User: The target is ribosomal protein L7Ae from Lactobacillus iners: MINRLNNKALNMLGLAQKAGKMVGGYDATNIAILNKKAILVFIASDISNNTREKVLFACQKNNINVCRQFSTAELSHIMGKNRKILAVTDSGFAKAIMKKINEGE

The starting nanobody, numbered sequentially along its chain, is: EVQLVESGGGLVQAGGSLRLFCAASGFTVRKYDMAWLRQAPGKRREWVALIENDGIKAYAKSVKDRFTISRDNAKNTVSLQMNSLKPEDTAIYFCAKLGRTWNINNASWGQGTQVTVSS

Structure prediction before any mutation:
């Protein structure tokens, strides 16, 4: 039950989306990880294990912060299209979002 | 305070098995995502296996189908069953506690336990 703990985090993610400071989808996120543009990666809590393992491995190799607490529905709502994987590419937004996640109930 | 103590490592022949244990104190393992990582000589530390607080498991491709992560909530431990061991599995293995956002450089982990697989 994540929604009530992290609504503020999801709102900040929406602001990052509007500011053009995010990429969405598996391929775009992997490119952002490899090019060192990704600061915080979101992996939907209900994603397939195979995809989750691949993205976790890439993040581990590149020392990228990961959040696994939001569902596909929650991430897709923010992005306006079906998204299971996202990356925040701005350090200011990523830091603020991580702060909200850690302050959540 | 959070403490993690790994055990169960040793020397084993290729094709053999070992079971690693991680005893946790200062927190309840059921409430957190937990992981095993390993570091081979001259290599970067890499994740091996993850168990989420809801029980969903994930594995690195190199160990999938050979290793199994498990949790014993009554004993407050996490374990790693390692089957069909290969010389490439030789490493120091670490147990890690993960937060709501995590990065391997920021995880809490123990001192590690050495696993050596001879050919």
């Amino acid at each position: 039950m994540i929604n009530r703990l992290n609504n503020k985090a999801l709102n900040m993610l929406g602001l990052a989306q509007k500011a053009g400071k995010m990429v969405g989808g598996y391929d775009a996120t992997n490119i952002a990880i490899l090019n060192k543009k990704a600061i915080l990666v979101f992996i939907a809590s209900d994603i397939s294990n195979n995809t989750r393992e691949k993205v976790l491995f890439a993040c581990q190799k590149n020392n990228i912060n990961v959040c696994r607490q939001f569902s596909t529905a929650e991430l897709s709502h923010i992005m306006g299209k079906n998204r299971k994987i996202l990356a925040v590419t701005d350090s200011g937004f990523a830091k603020a979002i991580m702060k909200k996640i850690n302050e959540g109930e | 305070e959070v403490q993690l103590v790994e055990s169960g490592g040793g020397l084993v022949q290729a094709g053999g098995s070992l079971r690693l244990f991680c005893a946790a104190s200062g927190f309840t393992v059921r409430k957190y995502d937990m992981a095993w990582l390993r570091q081979a000589p001259g290599k970067r530390r890499e994740w091996v296996a993850l168990i989420e607080n809801d029980g969903i498991k994930a594995y690195a491709k190199s160990v999938k189908d050979r290793f199994t992560i498990s949790r014993d909530n009554a004993k407050n431990t996490v374990s790693l069953q390692m089957n069909s061991l290969k010389p490439e599995d030789t490493a120091i293995y670490f147990c890690a506690k993960l937060g709501r956002t995590w990065n391997i450089n920021n995880a809490s982990w123990g001192q590690g336990t050495q696993v050596t697989v001879s050919s």

Model: All structures and binding outcomes here are computed predictions, not experimental measurements.

User: If the binder carries Ile56Arg, does binding get stronger?

Model: Yes, it is predicted to strengthen, and this variant becomes the current lead. In CDR2, Ile56 only grazes target Asn49 and Arg52. Arginine lies against Arg52 and hydrogen-bonds to the target backbone at Ser45 and Ile47. The closer fit apparently outweighs repulsion from target Arg52 and Arg68.

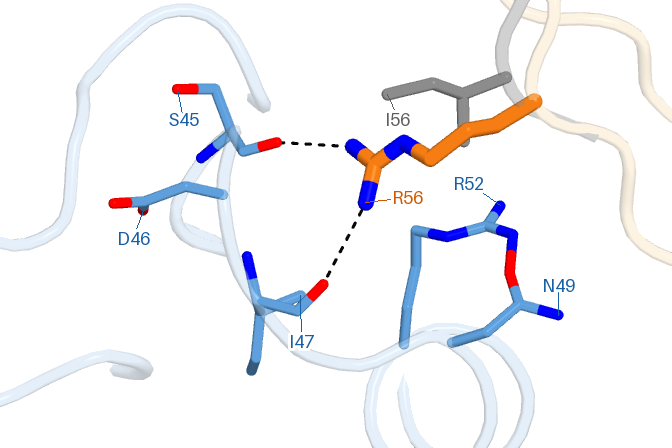
Ile56Arg is shown with the old side chain gray, the new one orange, and target residues, including Ser45, Ile47 and Arg52, blue. Only one of the repeated predictions is pictured each time, with dashes for its possible hydrogen bonds; only those that persist from model to model count as bonds in the text.

User: Is Arg56Thr an upgrade or a downgrade?

Model: A predicted downgrade, so Arg56 stays. Threonine loses the backbone hydrogen bonds and scarcely reaches target Asn49 and Arg52, probably because it is too short.

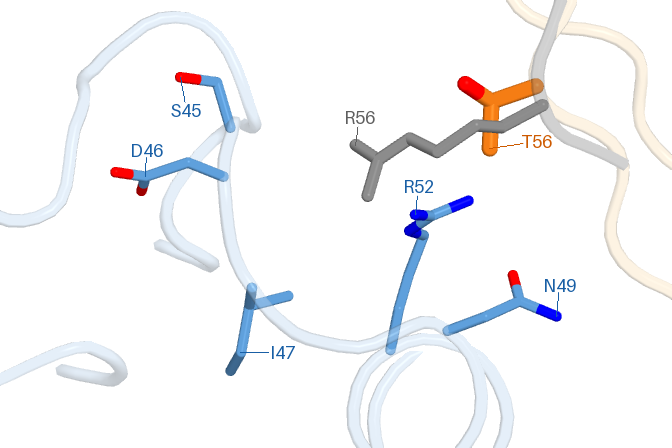
Arg56Thr is shown near target Ser45, Ile47, Asn49 and Arg52.

User: With Arg56Leu, would you call the binder stronger or weaker?

Model: Neither; predicted binding is comparable, and the current lead stands. Leucine also gives up the backbone hydrogen bonds, but still rests against target Arg52. That suggests this packing, which isoleucine and threonine hardly achieve, matters more than those bonds.

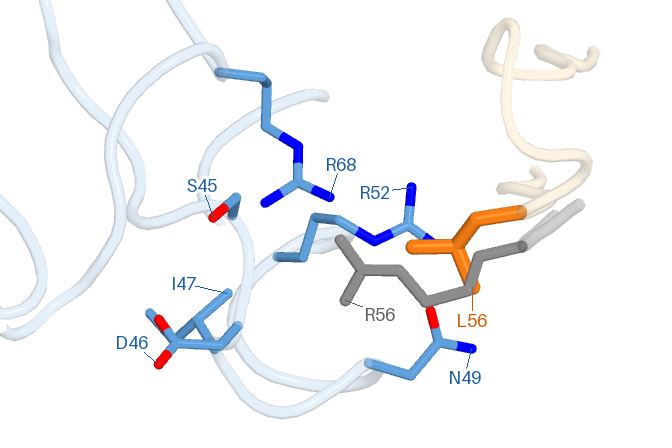
Arg56Leu appears beside target Arg52 and Arg68.

User: Does Arg100Gly tend to improve or spoil binding?

Model: It seems to do neither in the model, so Arg100 stays. This CDR3 arginine touches target Gln69 and Ile101, hydrogen-bonds to the Gly104 backbone and forms a salt bridge with Glu105. Glycine offers only a backbone hydrogen bond to Glu105, so the long side chain looks dispensable despite its contacts.

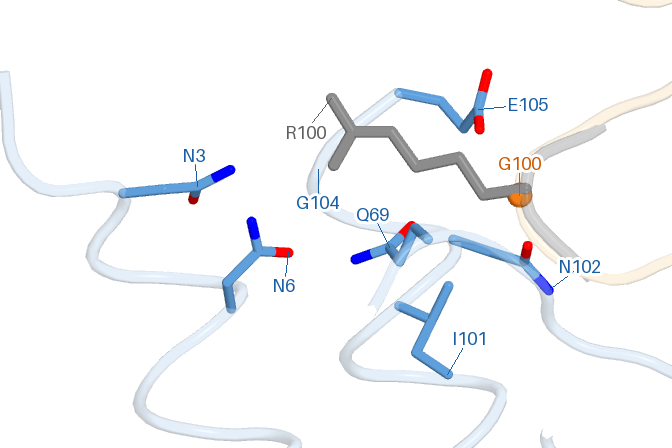
Arg100Gly is drawn with target Gln69, Ile101, Gly104 and Glu105.

User: Does Trp102Met tighten or loosen the modelled complex?

Model: Neither, and the current lead keeps Trp102. In CDR3, methionine trades packing against target Leu56 and Val66 for contact with Arg68, preserving the backbone hydrogen bond with Val66. Another sizeable hydrophobic side chain can apparently serve here.

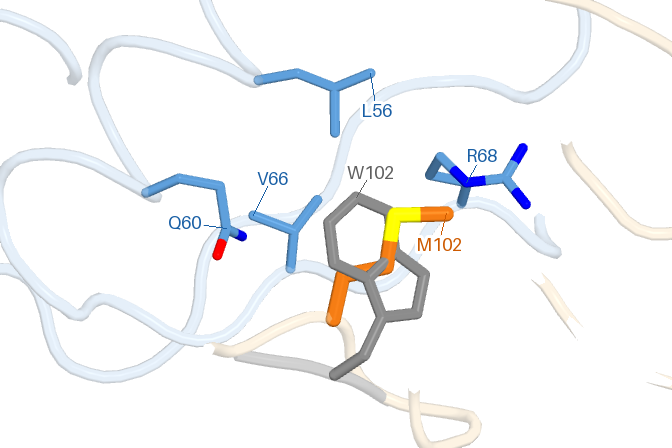
Trp102Met is shown with target Leu56, Val66 and Arg68.

User: Claim: the Asn103Gln variant binds better than the current lead. Agree or disagree?

Model: Disagree; it is predicted to bind worse and is set aside. Glutamine keeps this CDR3 position against target Asn65 and adds a hydrogen bond to it. However, binder Arg56, Arg100 and Thr101 lose interactions with target Ile47, Ile101 and Asn102, respectively. The extra length may shift how the binder sits.

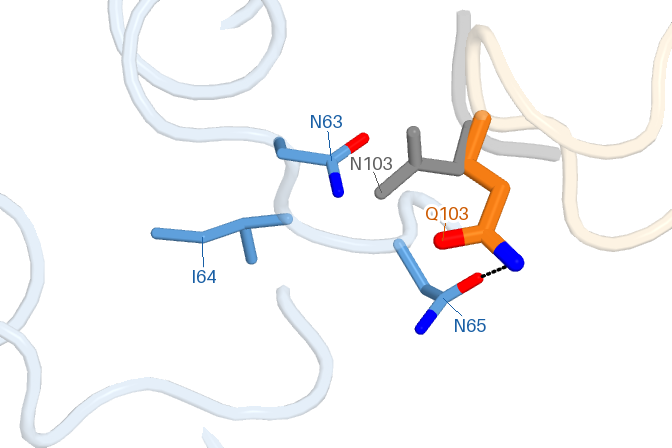
Asn103Gln appears beside target Asn63, Ile64 and Asn65.

User: If the binder carries Arg100Lys, does binding strengthen?

Model: No, predicted binding stays about the same, and Arg100 remains. Lysine still touches target Ile101 and Glu105 and bonds to the Gly104 backbone, but lacks the Gln69 contact and the salt bridge. As with glycine, those losses seem to cost little.

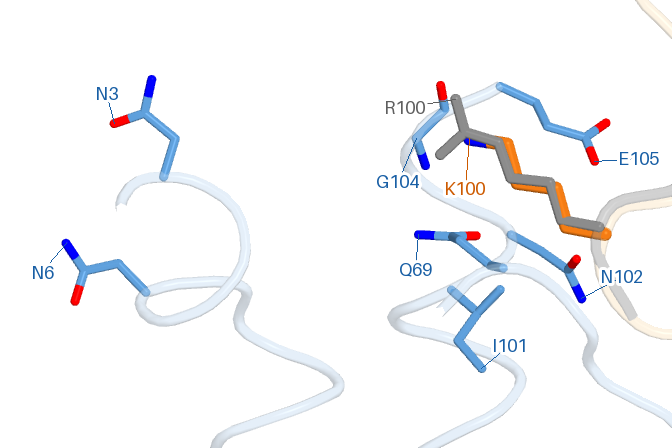
Arg100Lys is drawn with target Gln69, Ile101, Gly104 and Glu105.

User: Is the Ala58Ser variant an upgrade or a downgrade?

Model: A sideways move in the model, so Ala58 stays. Both small residues tuck this part of CDR2 against target Glu53. Elsewhere, binder Asn103 gains a hydrogen bond to target Asn63, while binder Trp47 loses contact with target Phe57 and binder Lys57 loses its backbone bond to target Arg52.

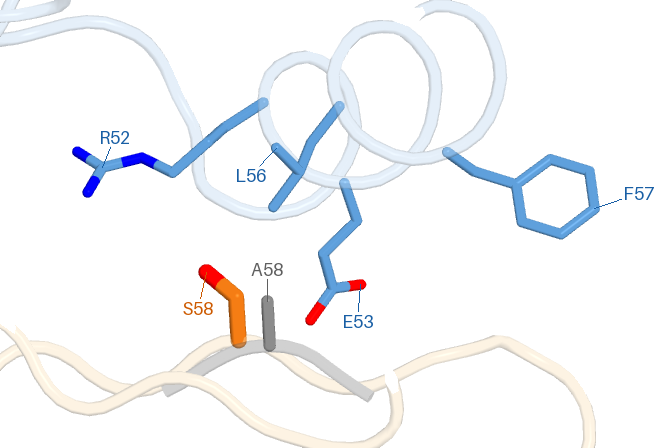
Ala58Ser is shown near target Arg52, Glu53 and Phe57.

User: Would you call the Trp102Pro variant stronger or weaker?

Model: Weaker, by prediction, so it is dropped. The backbone hydrogen bond with target Val66 survives, but the packing against Leu56 and Val66 disappears. Unlike methionine, proline supplies no replacement contact, and its rigid ring may also strain the loop.

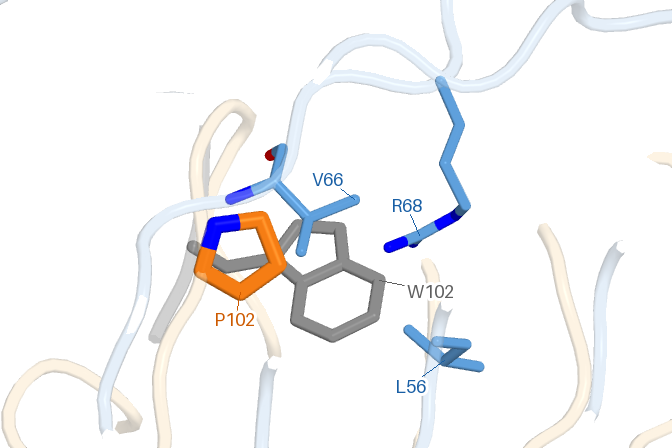
Trp102Pro appears with target Leu56, Val66 and Arg68.

User: Does Glu52Tyr tend to improve or spoil binding?

Model: It tends to spoil predicted binding, so Glu52 stays. This CDR2 glutamate forms salt bridges with target Arg52 and Arg68. Tyrosine still touches both and hydrogen-bonds to Arg52, but a neutral ring probably cannot replace a negative charge beside these arginines.

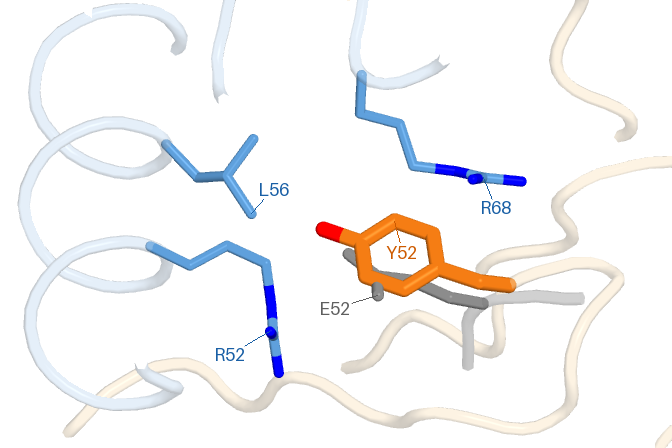
Glu52Tyr is drawn with target Arg52, Leu56 and Arg68.

User: In the model, does Asn103Tyr tighten or loosen the complex?

Model: It loosens the modelled complex and is not kept. Asparagine sits against target Asn65, whereas tyrosine only brushes it, and binder Asn105 loses its hydrogen bond to target Asn63. The ring may be too bulky to settle here.

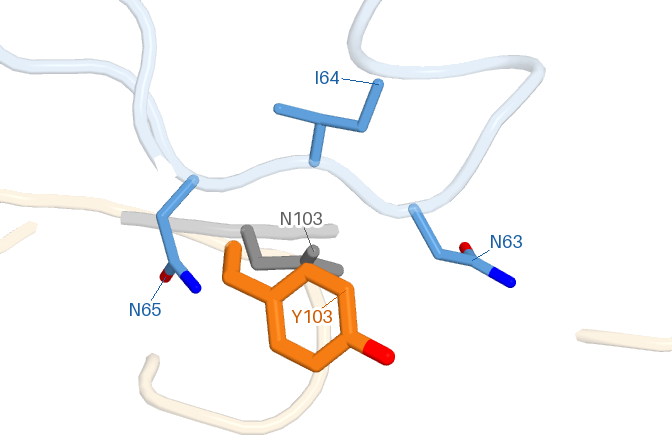
Asn103Tyr is shown beside target Asn63, Ile64 and Asn65.

User: Claim: Asp33Tyr improves on the current lead. Agree or disagree?

Model: Disagree; predicted binding is about equal, and Asp33 stays. This CDR1 position exchanges a salt bridge with target Arg68 for packing against it. Aromatic rings can pair well with arginine, which may offset the lost charge.

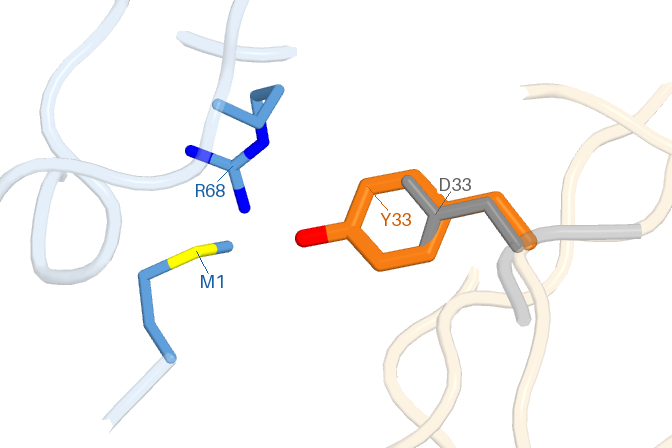
Asp33Tyr appears with target Met1 and Arg68.

User: If the binder carries Asn105Ser, does it bind more strongly?

Model: No, computed binding is about the same, so the current lead stands. Both residues hydrogen-bond from CDR3 to target Asn63, suggesting that either small polar side chain suffices.

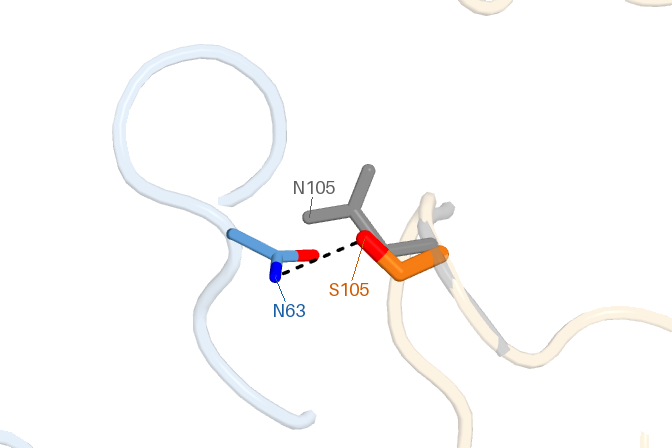
Asn105Ser is drawn next to target Asn63.

User: Is Lys57Asp an upgrade or a downgrade?

Model: Neither, according to the prediction, and Lys57 stays. This CDR2 residue hydrogen-bonds to target Arg52 through its backbone. Aspartate does likewise, which probably explains why reversing the charge matters so little.

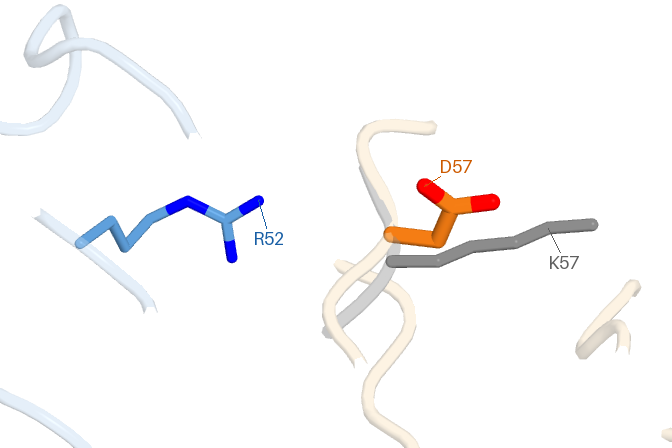
Lys57Asp is shown next to target Arg52.

User: With Ala58Lys, is the result a stronger or weaker binder?

Model: Far weaker in the prediction, so Ala58 stays. Alanine fits against target Glu53, but with lysine the model cannot place the binder reliably, leaving no new contacts to interpret. Crowding is a plausible cause, even though the charges are complementary.

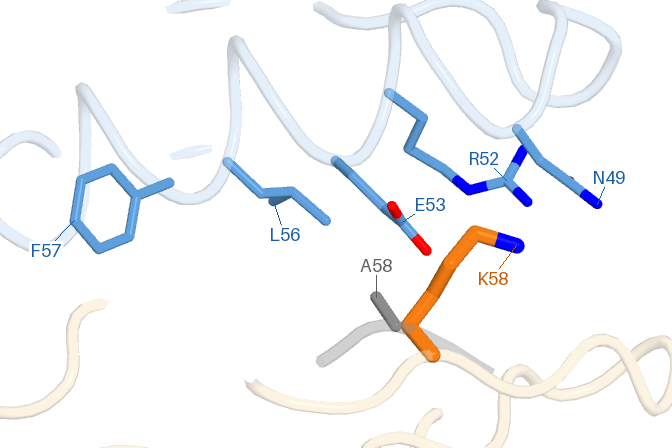
Ala58Lys appears with target Arg52, Glu53, Leu56 and Phe57.

User: Does Gly99Arg tend to improve or spoil binding?

Model: It greatly improves predicted binding, and this variant, which retains Arg56, becomes the current lead. Gly99 in CDR3 makes no consistent target contact, while arginine forms a salt bridge with target Glu105. Binder Thr101 also gains packing against target Leu40, though binder Trp102 loses its packing against target Val66. The new charge pair probably drives the gain, perhaps helped by a less flexible loop.

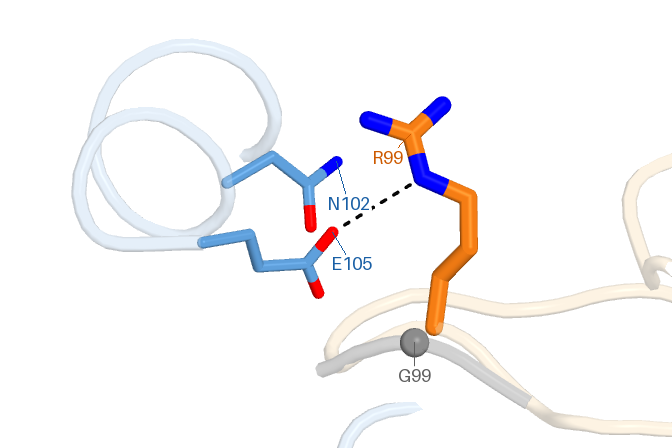
Gly99Arg is drawn with target Asn102 and Glu105.

User: Does Asn103Ile tighten or loosen the modelled complex?

Model: It loosens the modelled complex severely, so Asn103 stays. In the current lead, asparagine both touches and hydrogen-bonds to target Asn65. Isoleucine merely skims target Leu56, Asn65 and Val66, and binder Arg100 loses its hold on target Ile101. A branched, nonpolar side chain seems poorly suited to this polar spot.

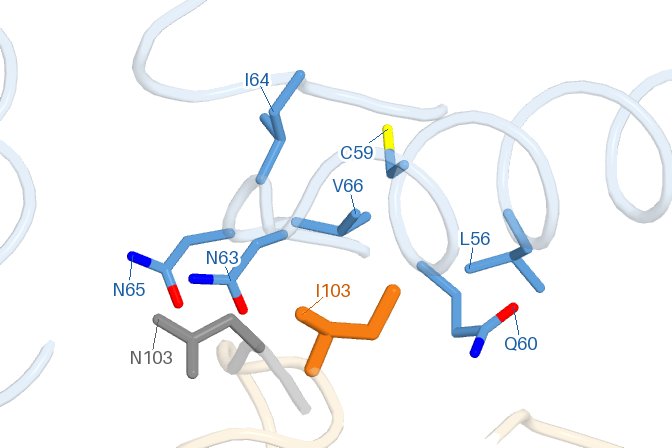
Asn103Ile is shown near target Leu56, Asn65 and Val66.

User: Claim: adding Ala58Lys to the current lead, with Arg99 present, gives a better binder. Agree or disagree?

Model: Disagree; it is predicted to bind far worse and is dropped. Alanine's contact with target Glu53 again gives way to a complex too uncertain to interpret. Lack of room remains a reasonable guess, since serine is tolerated.

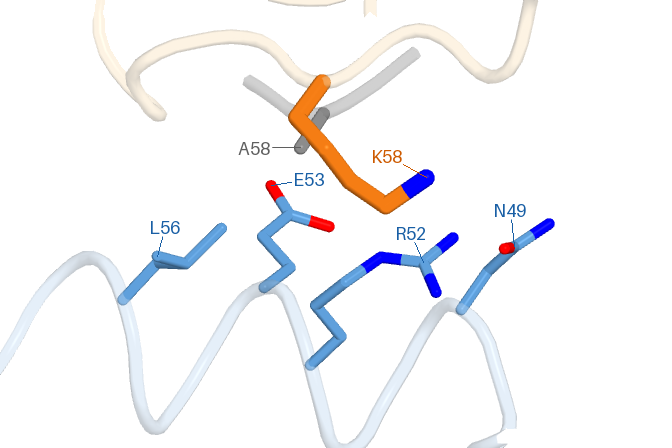
Ala58Lys appears with target Asn49, Arg52, Glu53 and Leu56.

User: Which variant ranks best overall?

Model: The one carrying Ile56Arg and Gly99Arg. It is predicted to bind far better than the start, with moderate confidence in its interface.

Its sequence is: EVQLVESGGGLVQAGGSLRLFCAASGFTVRKYDMAWLRQAPGKRREWVALIENDGRKAYAKSVKDRFTISRDNAKNTVSLQMNSLKPEDTAIYFCAKLRRTWNINNASWGQGTQVTVSS

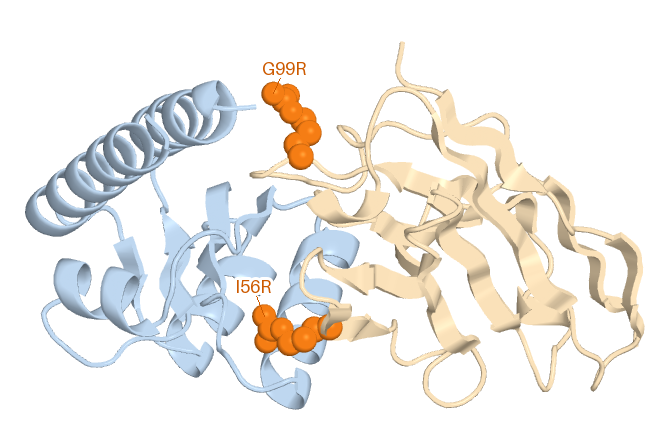
The whole complex shows the target in pale blue and the binder in pale orange, with the Ile56Arg and Gly99Arg side chains as orange spheres.

User: What does this target want from a binder?

Model: In CDR2, the predictions favor a negative charge at position 52, facing target Arg52 and Arg68, and a side chain at 56 that reaches target Arg52, such as arginine or leucine. Position 58 does best small, as alanine or serine. Framework Trp47 lies against target Leu56, Phe57 and Gln60, and binder Lys64 pairs with target Glu53, though no variant tests either.

In CDR3, they favor arginine at 99 for target Glu105, a sizeable hydrophobic residue at 102, where the backbone pairs with target Val66, and asparagine at 103 against target Asn65. Binder positions 33, 57, 100 and 105 tolerate the replacements tried.

The predictions argue against tyrosine at 52, isoleucine or threonine at 56, proline at 102, and glutamine or tyrosine at 103. The largest predicted penalties come with lysine at 58, glycine at 99 and isoleucine at 103.